Student: The target is the CENP-V/GFA domain-containing protein from Hortaea werneckii.

Target sequence: MDLKMHATCHCSAITITAKPPTRRMLECQCSVCYRYGAIWAYYPLDEIAIAKKDGIDTRTYAWSKKNIEFHACGNCHCLMYWYPTDPERIKKMAINARMVVEREDLEGVEIFKEGK

Starting antibody Fv, numbered sequentially along each chain: VH: QVQLPESGPRLVKPSETLSLTCSVSGESISRKSVSWTWIRQHPGKGLEWIGNIDSSGKTDYSPSLKTRLTISIDTSKNQFYLRLNSATAADTAVYYCARMGGIKIINGKDGSTIDVWGQGTTVTVSS VL: DIVMTQSPLSLPVTPGEPASISCRSSQSLLQGNGINYLDWYLQKPGQSPQLLIYLAFTRASGVPDRFSGSGSGTYFTLKISRVEAEDVGVYYCMQTLQSPRTFGQGTKVEIK

In silico complex, binder last:
């Protein structure tokens, strides 16, 4: 019931289901995130579901210390989320809020800029 | 582009076997992540799921039809088939073959959806 | 078997108006992962059915934004924000949680 927020890539082959964010979201200004234009909503790994249609997967990119991978739809290239390379050490991920279908699910949630 | 034309006799006599063929084009019927299904629609009525078969030959049948129903697959011909024994007037319907596409779900039970439908073929069971 | 019940069964509309179709299941289609295992199909006059929405809310490829799905558990809604003439036909919900797959009775949408 409370997992009413949906994020999809443009072609709808990859869908994420989660609760609307209760904490502020991050518009990270590091060199890769600035280029992506991403807005990150953070979640524990076990509080989201990811659905992928047959024949479609994400393409990944990792840089620097490679603690996380950025995941884009393999068909339409929309940046969907980042996920830890070692989920035993890092227990959180982030959904790209630009992919949220119903923008009202984000109403009242502050966006915070950080980094350079 | 995947297409699923149905073929077979349009008229079947009561007590005989209703037999239909679905010819899959545009992809291999052996694809593991999908399954192949038959659905029918009685005159002026809604849709009824009949049953399902995957590329390994594993079937799942509607309980109401199970005792009369055989769904089979021939991967060399890229076809799957419907046989419904002991036909009655109640089996008169439009029959569709369809693809049940898989949905991989992380943190959950995998899903499926009917994402490609055939054109449909009308079968009449009458004396 | 999970019984799917649609309402209304007949829905006359004027183009440009919104339309709403409900679907009720005899058992919850919601799983612990937050996914609802329900699909919507449209059968236009003289055509085979086509997928509109899967997993309750996700539009199939090529389906216009005016179609949306919502709901959870045992009650689901398909909405058309502004009906167009090409939207006429019979709409079906189908549960995909368990065998046998079962459809609602259909909702016939037609121009007044």
């Amino acid at each position: 019931m409370d997992l009413k927020m949906h994020a999809t890539c443009h072609c709808s082959a990859i869908t994420i289901t989660a609760k609307p964010p209760t904490r502020r979201m991050l518009e990270c200004q590091c060199s890769v995130c600035y280029r992506y234009g991403a807005i990150w909503a953070y979640y524990p790994l076990d509080e989201i579901a990811i659905a992928k249609k047959d024949g479609i997967d994400t393409r990944t990119y990792a840089w620097s210390k490679k603690n996380i991978e950025f995941h884009a739809c393999g068909n339409c290239h929309c940046l969907m989320y980042w996920y830890p390379t070692d989920p035993e050490r890092i227990k959180k991920m982030a959904i790209n809020a630009r992919m949220v279908v119903e923008r009202e699910d984000l109403e009242g949630v502050e966006i915070f800029k950080e980094g350079k | 582009q995947v297409q699923l034309p149905e073929s077979g006799p349009r008229l079947v006599k009561p007590s005989e076997t209703l037999s239909l063929t679905c010819s899959v084009s545009g992809e291999s019927i052996s694809r593991k992540s999908v399954s192949w299904t038959w659905i029918r629609q009685h005159p002026g009525k809604g849709l009824e799921w009949i049953g399902n078969i995957d590329s390994s030959g594993k079937t799942d049948y509607s309980p109401s039809l199970k005792t009369r129903l055989t769904i089979s697959i021939d991967t060399s011909k890229n076809q799957f088939y419907l046989r419904l024994n002991s036909a009655t007037a109640a089996d008169t319907a439009v029959y569709y073959c369809a693809r049940m596409g898989g949905i991989k779900i992380i943190n959950g039970k995998d899903g499926s959806t009917i994402d490609v439908w055939g054109q449909g073929t009308t079968v009449t069971v009458s004396s | 078997d999970i019984v799917m019940t649609q309402s209304p069964l007949s829905l006359p509309v004027t183009p440009g108006e919104p339309a709403s179709i409900s679907c009720r299941s005899s058992q919850s289609l919601l799983q612990g992962n937050g996914i609802n295992y329900l699909d919507w199909y449209l059968q236009k006059p003289g055509q085979s059915p086509q997928l509109l929405i899967y997993l309750a809310f996700t539009r199939a490829s090529g389906v216009p934004d005016r179609f949306s799905g919502s709901g959870s558990g045992t009650y689901f809604t398909l909405k058309i924000s502004r009906v167009e003439a090409e939207d006429v036909g019979v709409y079906y919900c189908m549960q995909t949680l368990q065998s046998p797959r079962t459809f609602g009775q259909g909702t016939k949408v037609e121009i007044k």

Tutor: All structures and binding effects here come from computational prediction, not laboratory measurement.

Student: Does light-chain Gly34Val compromise recognition of the target?

Tutor: No, predicted recognition improves. Glycine in this CDR-L1 position only grazes target Leu3 and Thr17, whereas valine rests against target Thr17 and Ala49. Its branched, nonpolar side chain probably fills space that glycine leaves empty. This mutant becomes the template, the design on which further mutations are made.

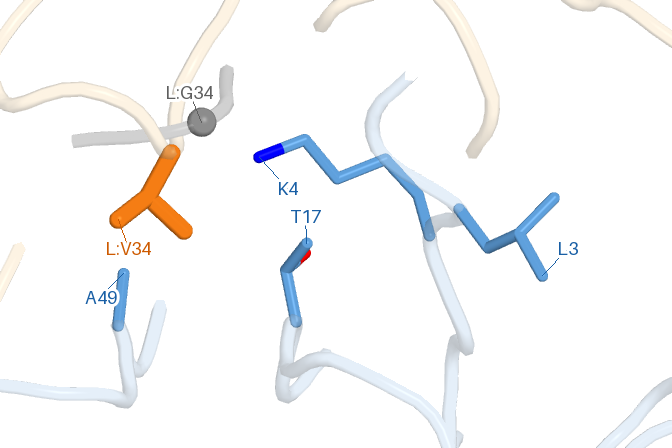
Light-chain Gly34Val, with the old residue in gray, the new one in orange, and target Leu3, Lys4, Thr17 and Ala49 in blue. Only one of the repeated predictions is pictured each time, with dashes for its possible hydrogen bonds; the description keeps to bonds found in a majority of the models.

Student: Is the antibody a worse binder than the template after heavy-chain Ile106Leu?

Tutor: No, it is predicted to bind about the same. Both residues form a backbone-to-backbone hydrogen bond from CDR-H3 to target Ile50 and lie against that residue. Leucine also reaches target Tyr83, without evident benefit, so the template keeps isoleucine.

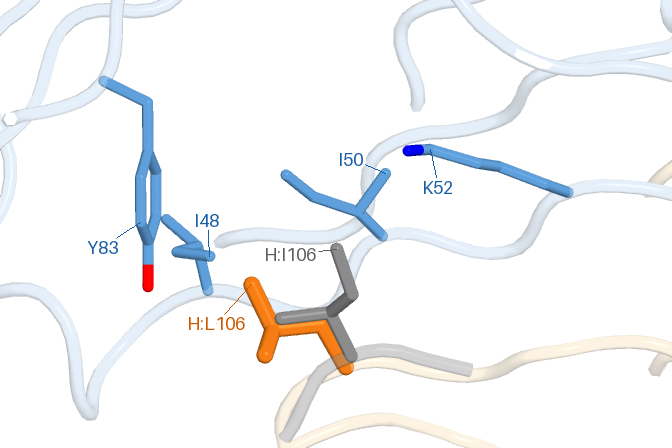
Heavy-chain Ile106Leu beside target Ile48, Ile50, Lys52 and Tyr83.

Student: How does heavy-chain Asn107Ile compare with the template in affinity?

Tutor: It falls far short in the prediction. This CDR-H3 asparagine hydrogen-bonds to the backbone of target Ile48, and with isoleucine the antibody cannot be placed reliably on the target. Losing the amide that makes this bond is a likely cause. Asparagine stays.

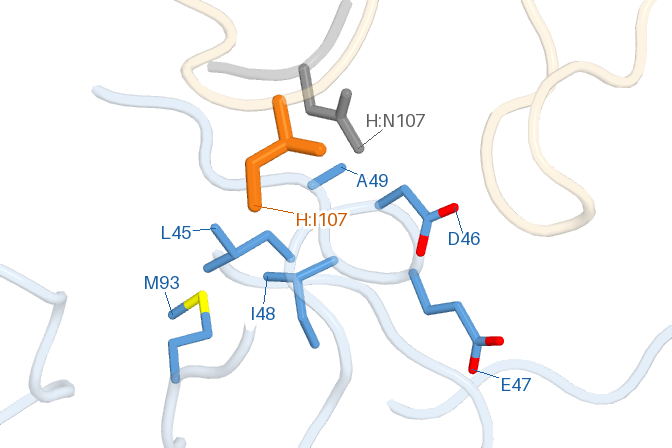
Heavy-chain Asn107Ile with target Leu45 through Ala49 and Met93.

Student: Should light-chain Tyr54Leu be considered a gain-of-binding mutation?

Tutor: No, its computed effect is neutral. The framework tyrosine hydrogen-bonds to the backbone of target Ser12, while leucine leans on target Lys53 instead. One contact may compensate for the other. The template retains tyrosine.

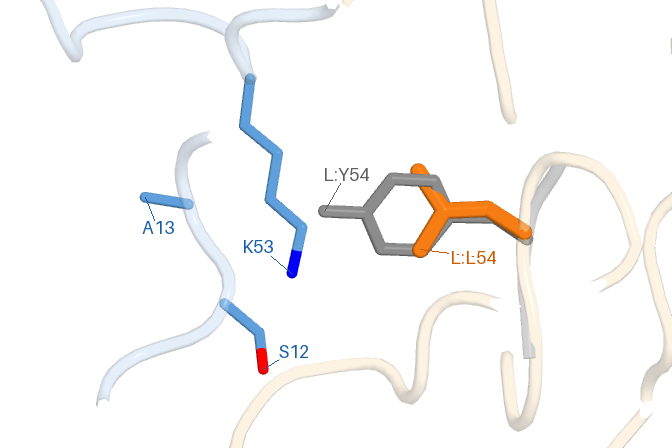
Light-chain Tyr54Leu near target Ser12, Ala13 and Lys53.

Student: Does light-chain Asn36Asp compromise recognition?

Tutor: No, modelled recognition improves. The CDR-L1 asparagine has no consistent partner on the target, but aspartate forms a salt bridge with target Lys4. The two side chains are similar in size, so the new negative charge probably explains the gain. Asp36 joins the template.

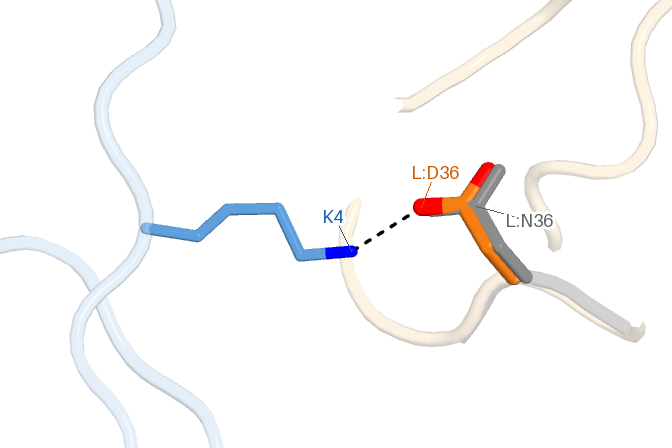
Light-chain Asn36Asp and target Lys4.

Student: Is binding worse after heavy-chain Ser33Ala?

Tutor: No, it is expected to be about the same. Serine in CDR-H1 hydrogen-bonds to target Asp54, and alanine still touches that residue without a hydroxyl. The bond seems to add little, perhaps because water can replace it. Serine is kept.

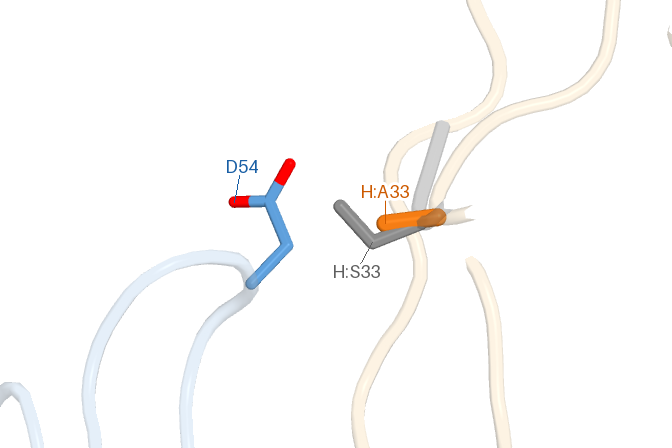
Heavy-chain Ser33Ala next to target Asp54.

Student: How does the affinity of light-chain Thr58Ser compare with the template's?

Tutor: The predictions match closely. This CDR-L2 threonine sits against target Ser12 and hydrogen-bonds to target Thr15. Serine, a methyl group smaller, preserves the bond and gives up the packing at no apparent cost. The template is unchanged.

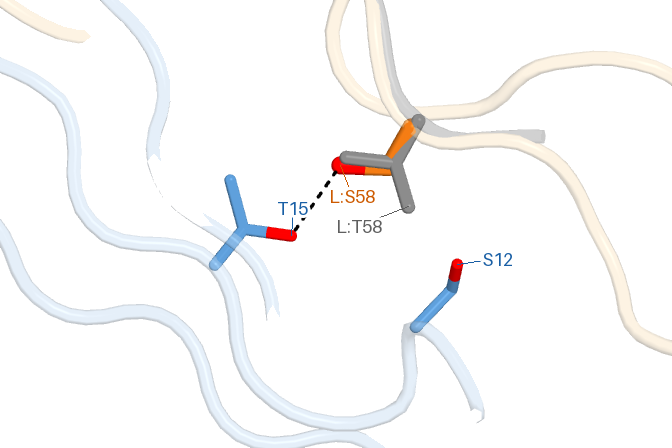
Light-chain Thr58Ser with target Ser12 and Thr15.

Student: On the template that now has light-chain Asp36, is heavy-chain Asn107Ile a gain-of-binding mutation?

Tutor: No, it again brings a large predicted loss. Here asparagine hydrogen-bonds to the backbones of target Leu45 and Ile48, which an isoleucine side chain cannot do, and the mutant has no dependable binding arrangement. The added salt bridge apparently cannot make up for that, so asparagine remains.

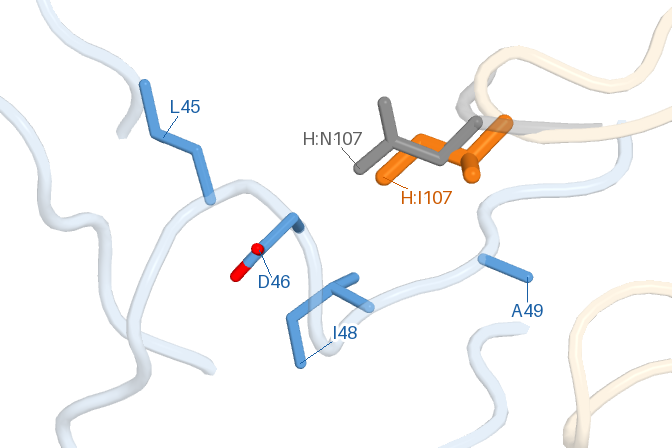
Heavy-chain Asn107Ile alongside target Leu45, Asp46, Ile48 and Ala49.

Student: Does light-chain Val34Tyr compromise recognition?

Tutor: No, recognition is predicted to improve. Tyrosine keeps valine's backbone hydrogen bond to target Lys4 and its packing against target Thr17 and Ala49. It also spreads over target Ala18, Glu47 and Ile48 and hydrogen-bonds to the Glu47 backbone. A broad ring with a polar tip appears to suit this patch, and Tyr34 is carried forward.

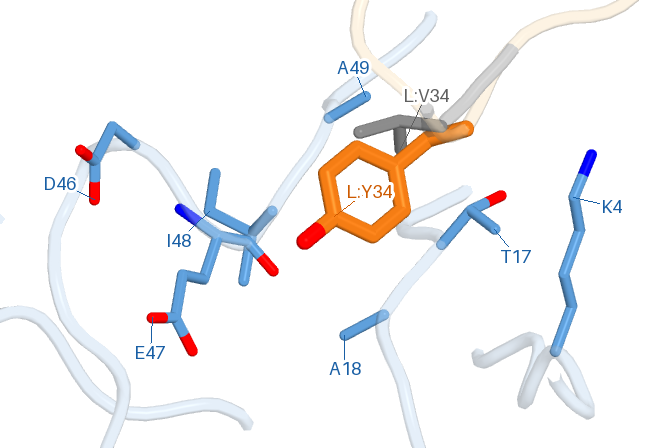
Light-chain Val34Tyr among target Lys4, Thr17, Ala18, Glu47, Ile48 and Ala49.

Student: Is the antibody a worse binder after light-chain Phe57Gln?

Tutor: Yes, its modelled binding is far worse. The CDR-L2 phenylalanine lies against target His6 and Thr15. Glutamine still touches His6 and even hydrogen-bonds to it, but loses Thr15. A flexible amide seems a poor substitute for the flat, nonpolar ring, so phenylalanine stays.

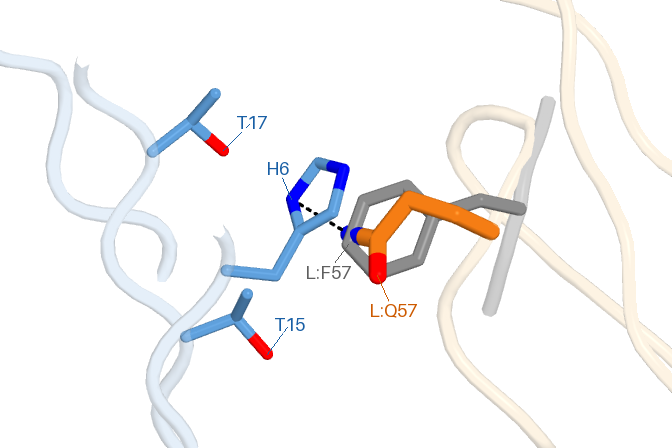
Light-chain Phe57Gln near target His6, Thr15 and Thr17.

Student: How does a mutant combining heavy-chain Ile106Leu and light-chain Thr58Ala compare with the template?

Tutor: It outperforms the template in predicted affinity. Leucine keeps the backbone bond and packing with target Ile50 and adds target Tyr83. Threonine has no persistent contact in this template, and alanine only brushes target Ser12 and Thr15. Nearby, light-chain Phe57 gains packing against target Thr8, and light-chain Arg59 gains a backbone hydrogen bond to target Ser12. This mutant alone cannot divide the credit, and both mutations enter the template.

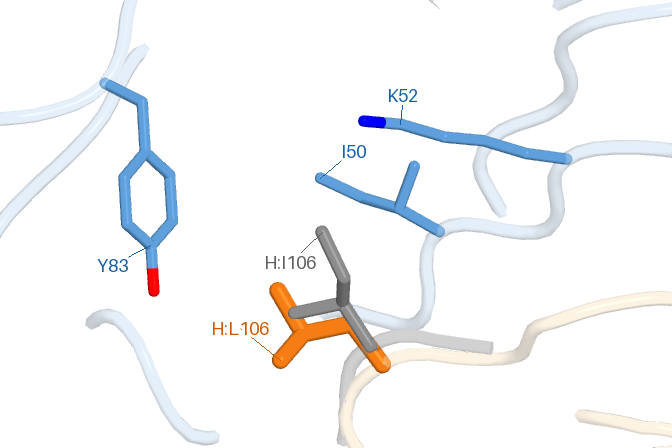
Heavy-chain Ile106Leu with target Ile50, Lys52 and Tyr83.

Student: Should light-chain Tyr34Gly be considered a gain-of-binding mutation?

Tutor: No, it loses binding in the prediction. The backbone bond to target Lys4 survives, but all the ring's packing disappears, along with the bond to target Glu47. Heavy-chain Ile103 also loses touch with target Lys53. Glycine, valine and tyrosine rank in ascending order here, consistent with a benefit from covering more of this patch. Tyrosine is retained.

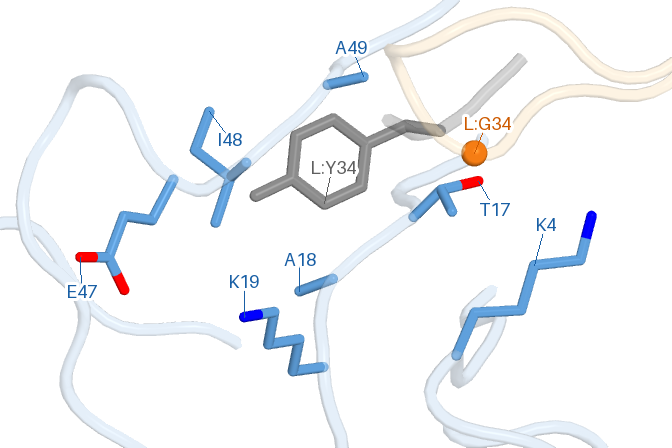
Light-chain Tyr34Gly with target Lys4, Thr17 through Lys19, and Glu47 through Ala49.

Student: Does the heavy-chain reversion Leu106Ile compromise recognition?

Tutor: No, computed recognition is essentially unaffected. The contact with target Tyr83 goes, while the bond and packing with target Ile50 persist. This points to light-chain Thr58Ala as the main source of the double mutant's gain. Alanine's own faint contacts do not explain that, but since serine there is neutral, shedding the hydroxyl may let CDR-L2 settle closer. The template keeps leucine.

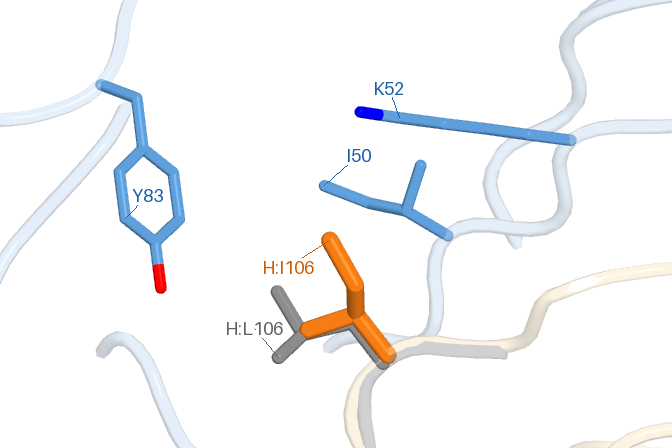
Heavy-chain Leu106Ile beside target Ile50, Lys52 and Tyr83.

Student: Is binding worse after heavy-chain Ile103Asp together with heavy-chain Lys104Asp?

Tutor: Yes, it is predicted to be far worse. In the template's CDR-H3, Ile103 nestles against target Ala51 and Lys53, and Lys104 pairs backbone to backbone with target Lys52. With two aspartates, no trustworthy complex emerges. Lost nonpolar packing or repulsion from target Asp54 could be responsible, but neither mutation can be blamed individually. Neither is kept.

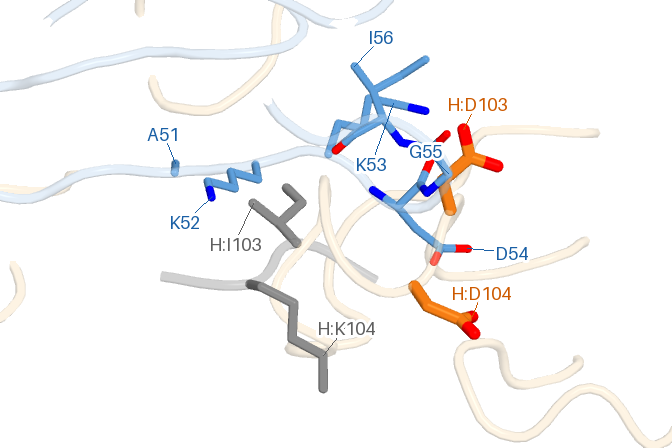
Heavy-chain Ile103Asp and Lys104Asp laid onto the template's pose, with target Ala51 through Ile56.

Student: How does heavy-chain Leu106Trp compare with the template in affinity?

Tutor: It is a close match in the prediction. Tryptophan preserves the backbone bond to target Ile50 but trades packing against target Ile50 and Tyr83 for Leu45, Asp46 and Ile48. Heavy-chain Asn107 switches a hydrogen bond from the backbone of target Leu45 to that of Asp46, and heavy-chain Ile103 loses target Lys53. These exchanges seem to balance, and leucine stays.

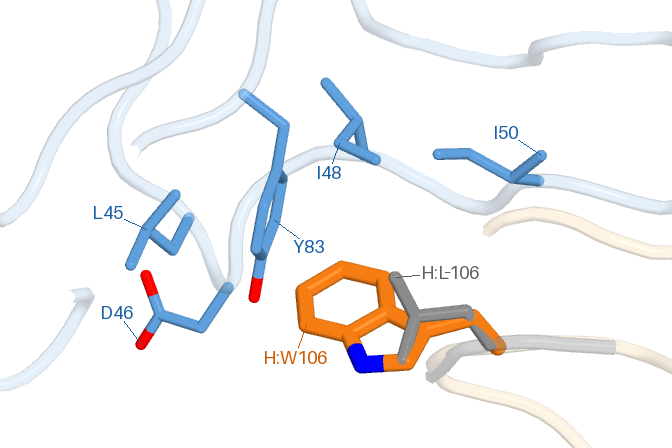
Heavy-chain Leu106Trp among target Leu45, Asp46, Ile48, Ile50 and Tyr83.

Student: Which design is best overall?

Tutor: The one carrying light-chain Gly34Tyr, Asn36Asp and Thr58Ala with heavy-chain Ile106Leu. It is predicted to bind far better than the starting antibody, with a confidently modelled interface.

Its sequence is: VH: QVQLPESGPRLVKPSETLSLTCSVSGESISRKSVSWTWIRQHPGKGLEWIGNIDSSGKTDYSPSLKTRLTISIDTSKNQFYLRLNSATAADTAVYYCARMGGIKILNGKDGSTIDVWGQGTTVTVSS VL: DIVMTQSPLSLPVTPGEPASISCRSSQSLLQGNYIDYLDWYLQKPGQSPQLLIYLAFARASGVPDRFSGSGSGTYFTLKISRVEAEDVGVYYCMQTLQSPRTFGQGTKVEIK

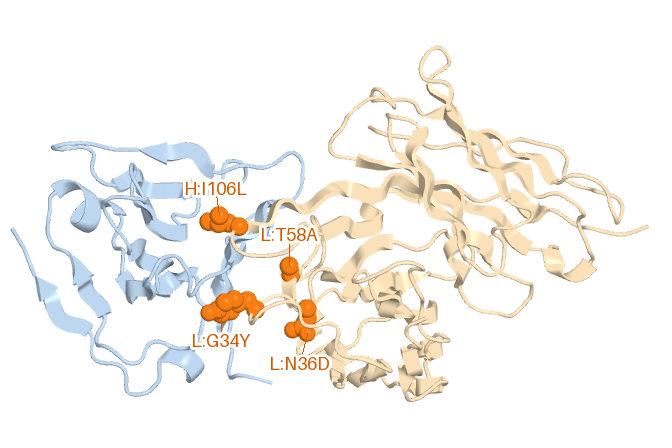
The whole final complex, with the target in pale blue, the antibody in pale orange, and side chains that differ from the start as orange spheres.

Student: What does this target want from a binder?

Tutor: The predictions favor a CDR-H3 that pairs its backbone with target Ile50, Lys52 and Asp54, through heavy-chain positions 106, 104 and 102. Heavy-chain 106 accepts isoleucine, leucine or tryptophan, whereas 107 is best left as asparagine, whose amide bonds to the target backbone. Nonpolar heavy-chain Ile103 and Ile105 cover target Ala51. Heavy-chain Arg31 and Asp115 form salt bridges with target Asp54 and Lys53, though no mutant tests their worth.

On the light chain, the predictions favor a large aromatic with a polar tip at 34, a negative charge at 36 facing target Lys4, a nonpolar ring at 57 against target His6 and Thr15, and probably a small alanine at 58. The hydrogen bonds from heavy-chain Ser33 and light-chain Tyr54 appear replaceable. The changes to avoid, by these predictions, are stripping the side chain from light-chain 34, putting glutamine at light-chain 57, putting isoleucine at heavy-chain 107, and making heavy-chain 103 and 104 both acidic.